The target is an HTH LytTR-type domain-containing protein from Bacteroidales, possibly just one domain of it.

Target sequence: MPRLCINSRDELIIIDLEKVAYLRAQGNYTEVMYIEGQSLLLTLGLSRLETMIRDSMPKDRPGIFARMGRSLIINQRYLTRISVLNQKLTLSDRGKNAYSLSVPKDLLKGYKKAIAQAFASSAK

Starting binder sequence: MKVSLNIFYKLGGKTYYYSETVEKLSKSKSGTVKLKDSEGNKYTANIIVSSPDDDYIVLFIVLRASKPVDLESVLEVIKELLKKLQ

Every structure and binding effect described here comes from computation, and none has been measured.

The first variant changes the binder's phenylalanine 60 to glycine and is predicted to bind far worse than its parent, the starting design. From the fifth strand, Phe60 lies against the target's Met68, Leu107, Gly110, Tyr111 and Ala114. With glycine, the calculation finds no reliable placement for the binder, which suggests that this largely nonpolar patch needs a side chain to cover it.

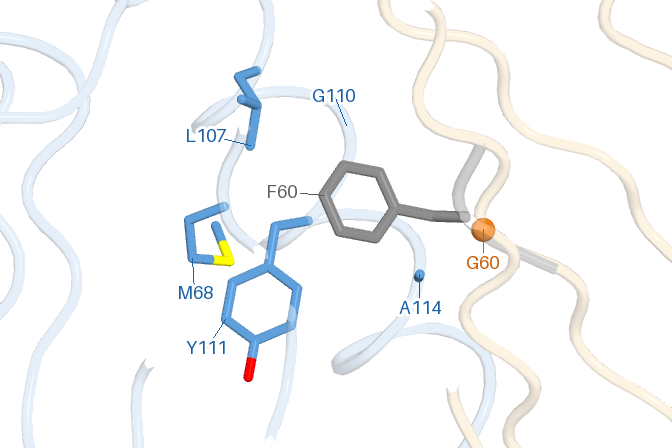
Phenylalanine 60 to glycine near the target's Met68, Leu107, Gly110, Tyr111 and Ala114, with the old side chain in gray, the new in orange and target residues in blue. In every panel, a dashed line is a polar contact in that particular model; the text goes by what most predictions agree on, which may be fewer bonds.

Changing phenylalanine 60 to tyrosine leaves computed binding about level. The ring still meets the target's Met68, Gly110, Tyr111 and Ala114, while a hydrogen bond to the Leu107 backbone replaces the packing against that residue. The site appears to accept a hydroxyl without rewarding it, and the parent keeps Phe60.

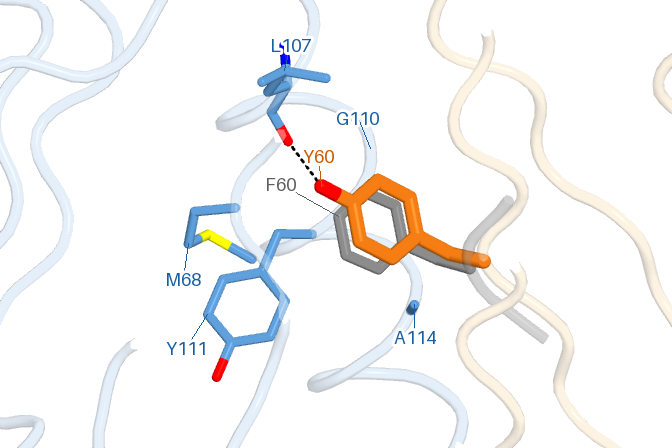
Phenylalanine 60 to tyrosine, shown with the target's Met68, Leu107, Gly110, Tyr111 and Ala114.

Replacing tyrosine 18 with tryptophan is favored by the calculation. Both rings rest against the target's Arg54 from the second strand, and the broader indole may offer the arginine a better stacking surface. Elsewhere, the binder's Leu71 gains contact with the target's Lys59, and the binder's Lys10 loses a hydrogen bond to the target's Ala118 backbone. This variant becomes the parent.

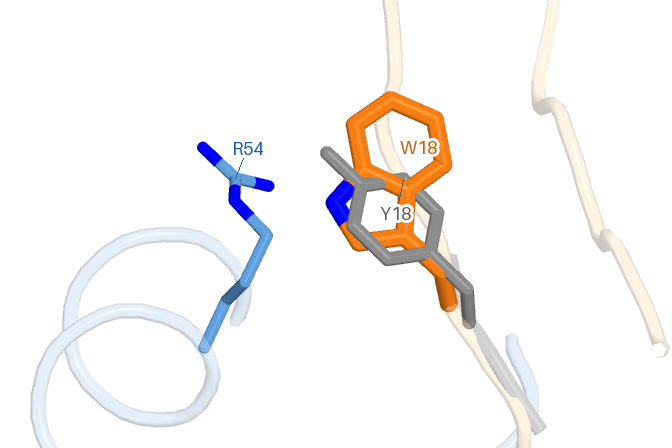
Tyrosine 18 to tryptophan beside the target's Arg54.

With tyrosine 56 changed to leucine, computed binding goes down. In the parent, this fifth-strand tyrosine hydrogen-bonds to the target's Arg67 and lies against Gly69 and Arg70. Leucine retains only Gly69, perhaps because a branched aliphatic group is a poorer partner for arginine than a flat, polar ring. The replacement is dropped.

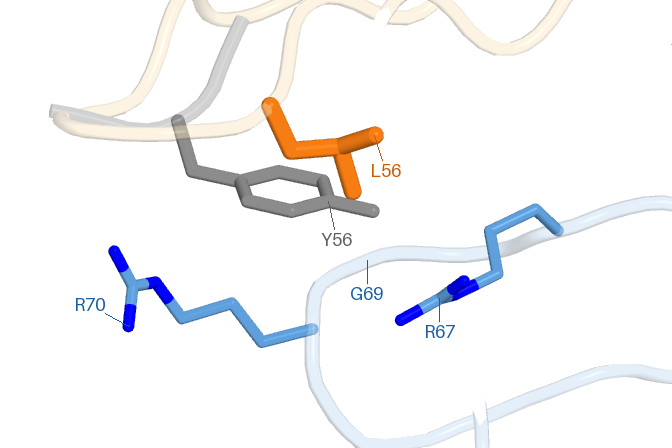
Tyrosine 56 to leucine, with the target's Arg67, Gly69 and Arg70.

For phenylalanine 8 to lysine, the predicted effect is strongly negative. Phe8 projects from the first strand onto Tyr111, Ala114, Ala118 and Phe119, a hydrophobic face of a target helix. The variant yields no dependable model of the complex. Losing the ring and bringing a charge to this face could both contribute, and Phe8 stays.

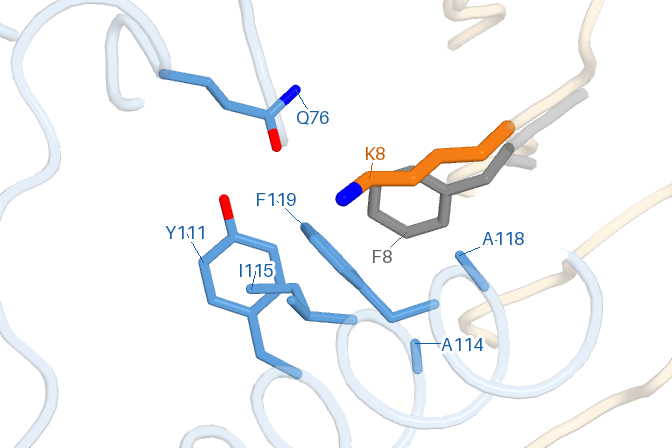
Phenylalanine 8 to lysine among the target's Tyr111, Ala114, Ile115, Ala118 and Phe119.

The calculation heavily disfavors valine 58 to glutamine. Val58, on the fifth strand, contacts the target's Leu107. Glutamine keeps that contact and adds hydrogen bonds to the target backbone at Arg67 and Gly69, but the binder's Phe60 loses its contact with Leu107. The new bonds may not repay the cost of taking an amide out of water and disturbing nearby packing. The parent is unchanged.

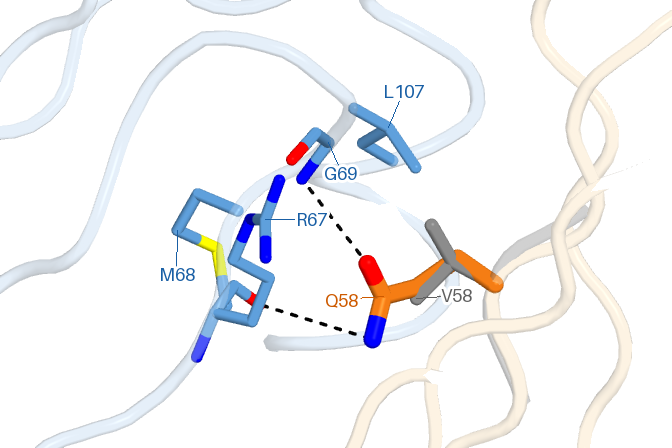
Valine 58 to glutamine, shown with the target's Arg67, Met68, Gly69 and Leu107.

Leucine 71 to glutamate makes little difference to predicted binding. Leu71 belongs to the binder's helix and touches the target's Lys59, whereas glutamate only grazes Asp60. Tolerance of so different a side chain suggests that this position contributes little. The replacement is not carried forward.

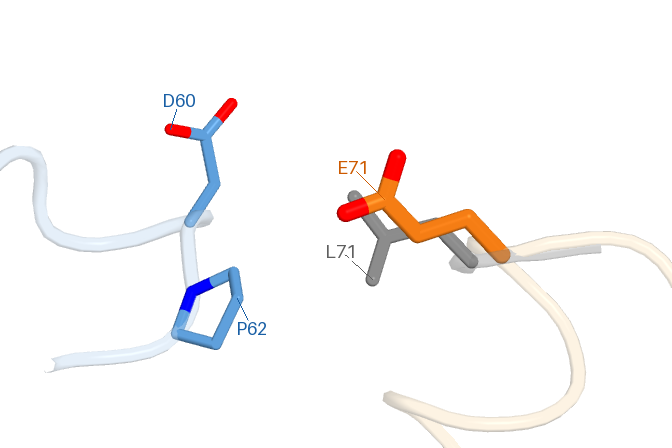
Leucine 71 to glutamate near the target's Asp60 and Pro62, with the old binder superimposed on the new pose.

Changing phenylalanine 8 to aspartate sends computed binding sharply down. The short, charged side chain gives up the target's Tyr111, Ala114 and Phe119 and scarcely reaches Ala118. The binder also shifts, bringing its Tyr17 against the target's Tyr111 and drawing its Val62 off the target's Gln117. Phe8 seems to help set the binder's position, and it is retained.

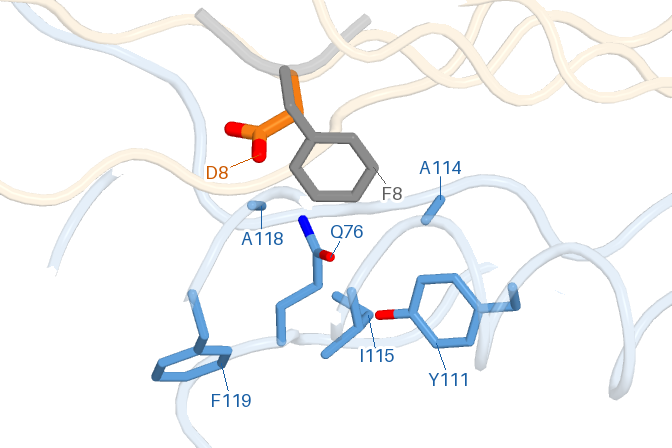
Phenylalanine 8 to aspartate, with the target's Tyr111, Ala114, Ile115, Ala118 and Phe119.

A variant with phenylalanine 8 changed to serine is predicted to bind much worse and is set aside. Like aspartate, serine makes only a glancing contact with the target's Ala118. Because serine is neutral, charge alone cannot account for the losses at this position. The missing hydrophobic ring is the likelier common cause.

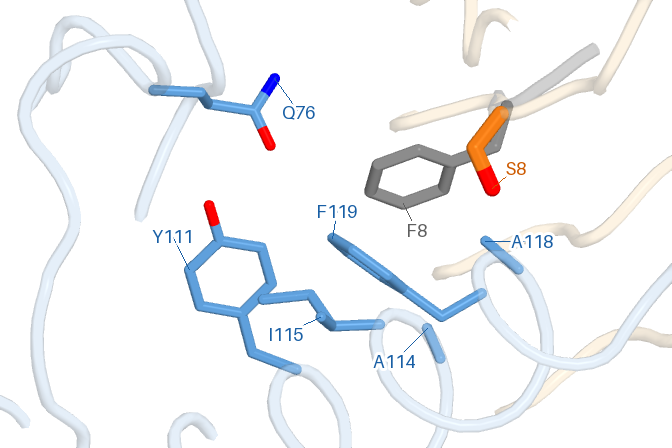
Phenylalanine 8 to serine, facing the target's Tyr111, Ala114, Ile115, Ala118 and Phe119.

Together, asparagine 46 to serine and phenylalanine 60 to lysine have a large negative predicted effect. In the parent, Asn46 on the fourth strand hydrogen-bonds to the target's Gln117, and Phe60 covers the patch between the target's Met68 and Ala114. The variant cannot be placed with confidence. The glycine result makes the loss of Phe60 a plausible cause, but the two effects cannot be separated, and neither replacement is kept.

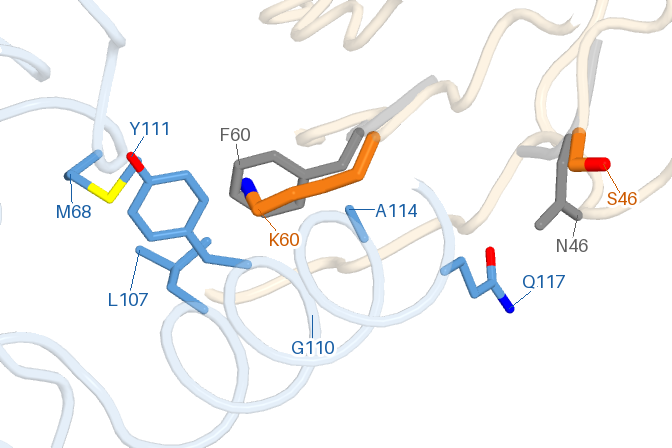
Phenylalanine 60 to lysine and asparagine 46 to serine, with the target's Met68, Leu107, Gly110, Tyr111, Ala114 and Gln117.

Serine 50 to tryptophan is strongly disfavored by the calculation. This fourth-strand serine hydrogen-bonds to the target's Asp106 backbone and touches Leu107. Tryptophan spreads over Pro104, Asp106 and Leu107, but the hydrogen bond disappears, and the binder's Pro52 loses its contacts with the target's Pro104 and Leu107. The bulky ring probably crowds out the neighboring binder loop. Ser50 remains.

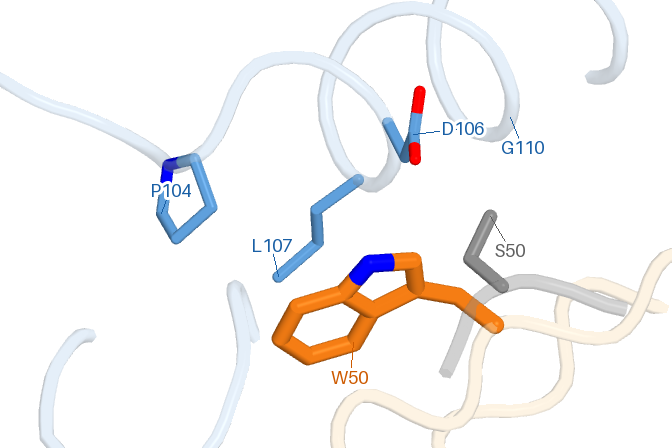
Serine 50 to tryptophan near the target's Pro104, Asp106, Leu107 and Gly110.

When valine 58 is changed to asparagine, the binder is predicted to bind worse, though the drop is smaller than with glutamine. Asparagine touches the target's Leu107 just as valine does, so the contacts alone do not explain it. Taken together, the two amides suggest a preference for a nonpolar side chain here, and valine also suits a strand well. The parent keeps Val58.

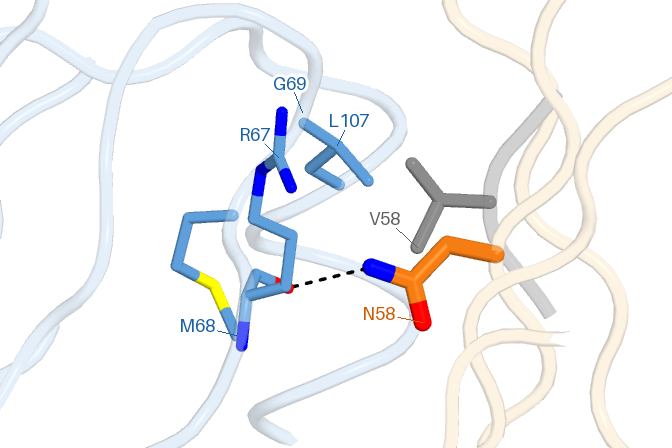
Valine 58 to asparagine, with the target's Arg67, Met68, Gly69 and Leu107.

The predicted effect of tyrosine 16 to arginine is roughly neutral. Tyr16, on the second strand, meets the target's Arg61 and Pro62, while arginine holds on to Pro62 alone. The ring appears dispensable, although hydrogen bonds gained elsewhere could be masking a cost. The parent stays as it is.

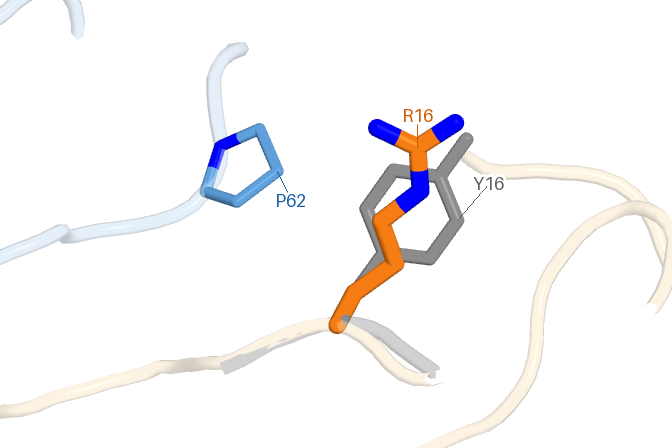
Tyrosine 16 to arginine beside the target's Pro62, with the old binder superimposed on the new pose.

Pairing phenylalanine 8 to methionine with glutamate 20 to lysine makes computed binding fall steeply. Methionine preserves contact with the target's Tyr111 and Ala114 but not Ala118 or Phe119. Position 20, on the second strand, only brushes the target's Glu50 and Arg54 with either side chain. Reduced coverage at position 8 would fit the earlier variants, though the charge reversal may also matter. Both replacements are discarded.

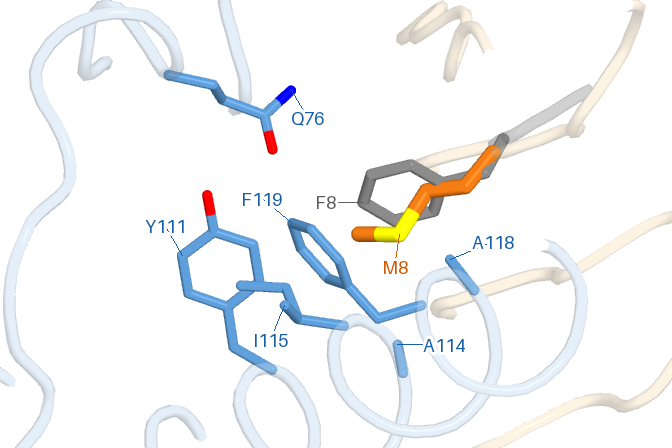
Phenylalanine 8 to methionine among the target's Tyr111, Ala114, Ile115, Ala118 and Phe119.

The variant combining lysine 2 to valine with phenylalanine 60 to leucine is predicted to bind far worse. Lys2, on the first strand, has only a faint contact with the target's Ser47, and valine has no lasting one. Leu60 reaches the target's Gly110 and Tyr111 but misses Met68, Leu107 and Ala114. This hints that hydrophobicity without the breadth of a ring is insufficient, although leucine is not tested alone. The pair is not adopted.

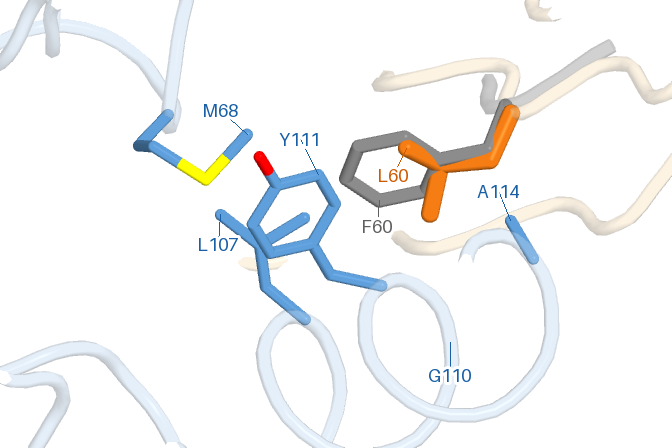
Phenylalanine 60 to leucine, shown with the target's Met68, Leu107, Gly110, Tyr111 and Ala114.

With tyrosine 17 to phenylalanine and serine 28 to proline, computed binding goes up. Phe17, on the second strand, meets the same target residues as the tyrosine: Gly63, Phe65, Ala66 and Gln76. It also forms a backbone-to-backbone hydrogen bond with Gly63, seen in the starting design but not in the parent. Position 28 lies in a loop with no persistent target contact before or after. Removing the hydroxyl may suit a mostly nonpolar site, and proline may stiffen the loop, but neither can be credited alone. This variant becomes the parent.

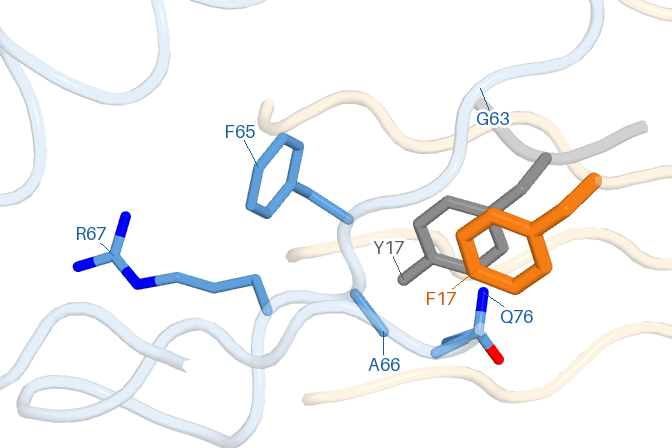
Tyrosine 17 to phenylalanine, with the target's Gly63, Phe65, Ala66, Arg67 and Gln76.

Changing tyrosine 56 to histidine has a positive predicted effect, and the replacement is kept. Histidine gives up the hydrogen bond to the target's Arg67, as leucine did, but stays against both Gly69 and Arg70. The binder's Asp53 also comes into contact with Arg70. The bond to Arg67 therefore seems dispensable, and a compact ring that maintains contact with Arg70 may matter more.

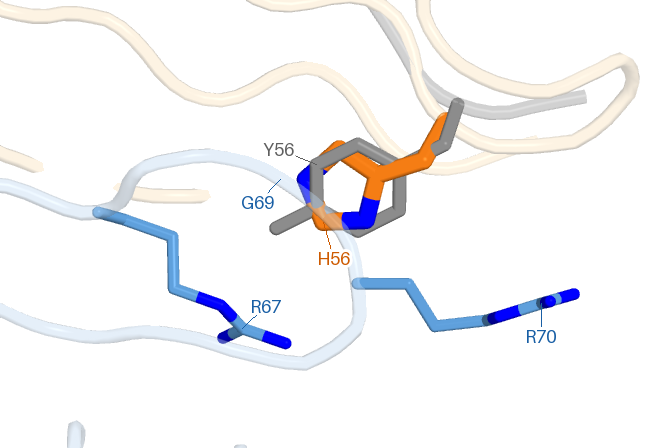
Tyrosine 56 to histidine near the target's Arg67, Gly69 and Arg70.

The best design overall carries tyrosine 17 to phenylalanine, tyrosine 18 to tryptophan, serine 28 to proline and tyrosine 56 to histidine. It is predicted to bind far better than the starting design, with a confidently modelled interface.

Final binder sequence: MKVSLNIFYKLGGKTYFWSETVEKLSKPKSGTVKLKDSEGNKYTANIIVSSPDDDHIVLFIVLRASKPVDLESVLEVIKELLKKLQ

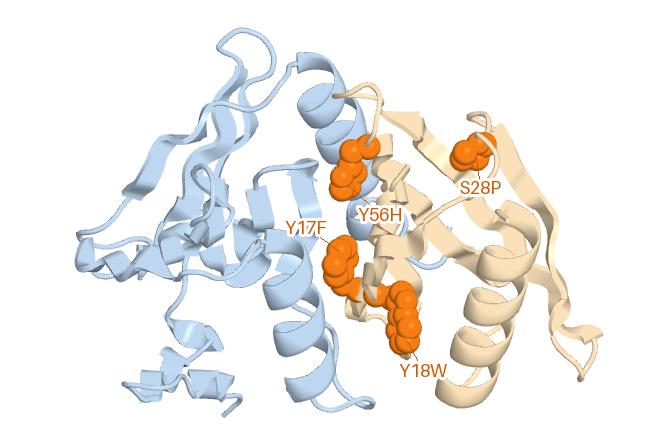
The whole final complex, with the target in pale blue, the binder in pale orange and the side chains that differ from the start as orange spheres.

Against this target, the predictions chiefly favor aromatic rings at binder positions 8 and 60, covering the target's helical face around Tyr111, Ala114 and Ala118 and the adjoining Met68 and Leu107. Position 8 does best with phenylalanine, while position 60 takes phenylalanine or tyrosine. Around the target's Asp106 and Leu107, they favor a small hydrogen-bonding residue at binder position 50 and nonpolar valine at 58.

The calculation also prefers histidine at binder position 56, next to the target's Arg70, and tryptophan at 18, although the latter's contact with the target's Arg54 does not persist in the final model. Phe17 and Pro28 are supported only as a pair, and binder positions 16 and 71 each tolerate the charged residue tried. The predictions argue against removing either central ring, even for methionine or leucine (each tested only alongside another replacement), and against bulk at 50, leucine at 56 and amides at 58, even an amide that adds hydrogen bonds.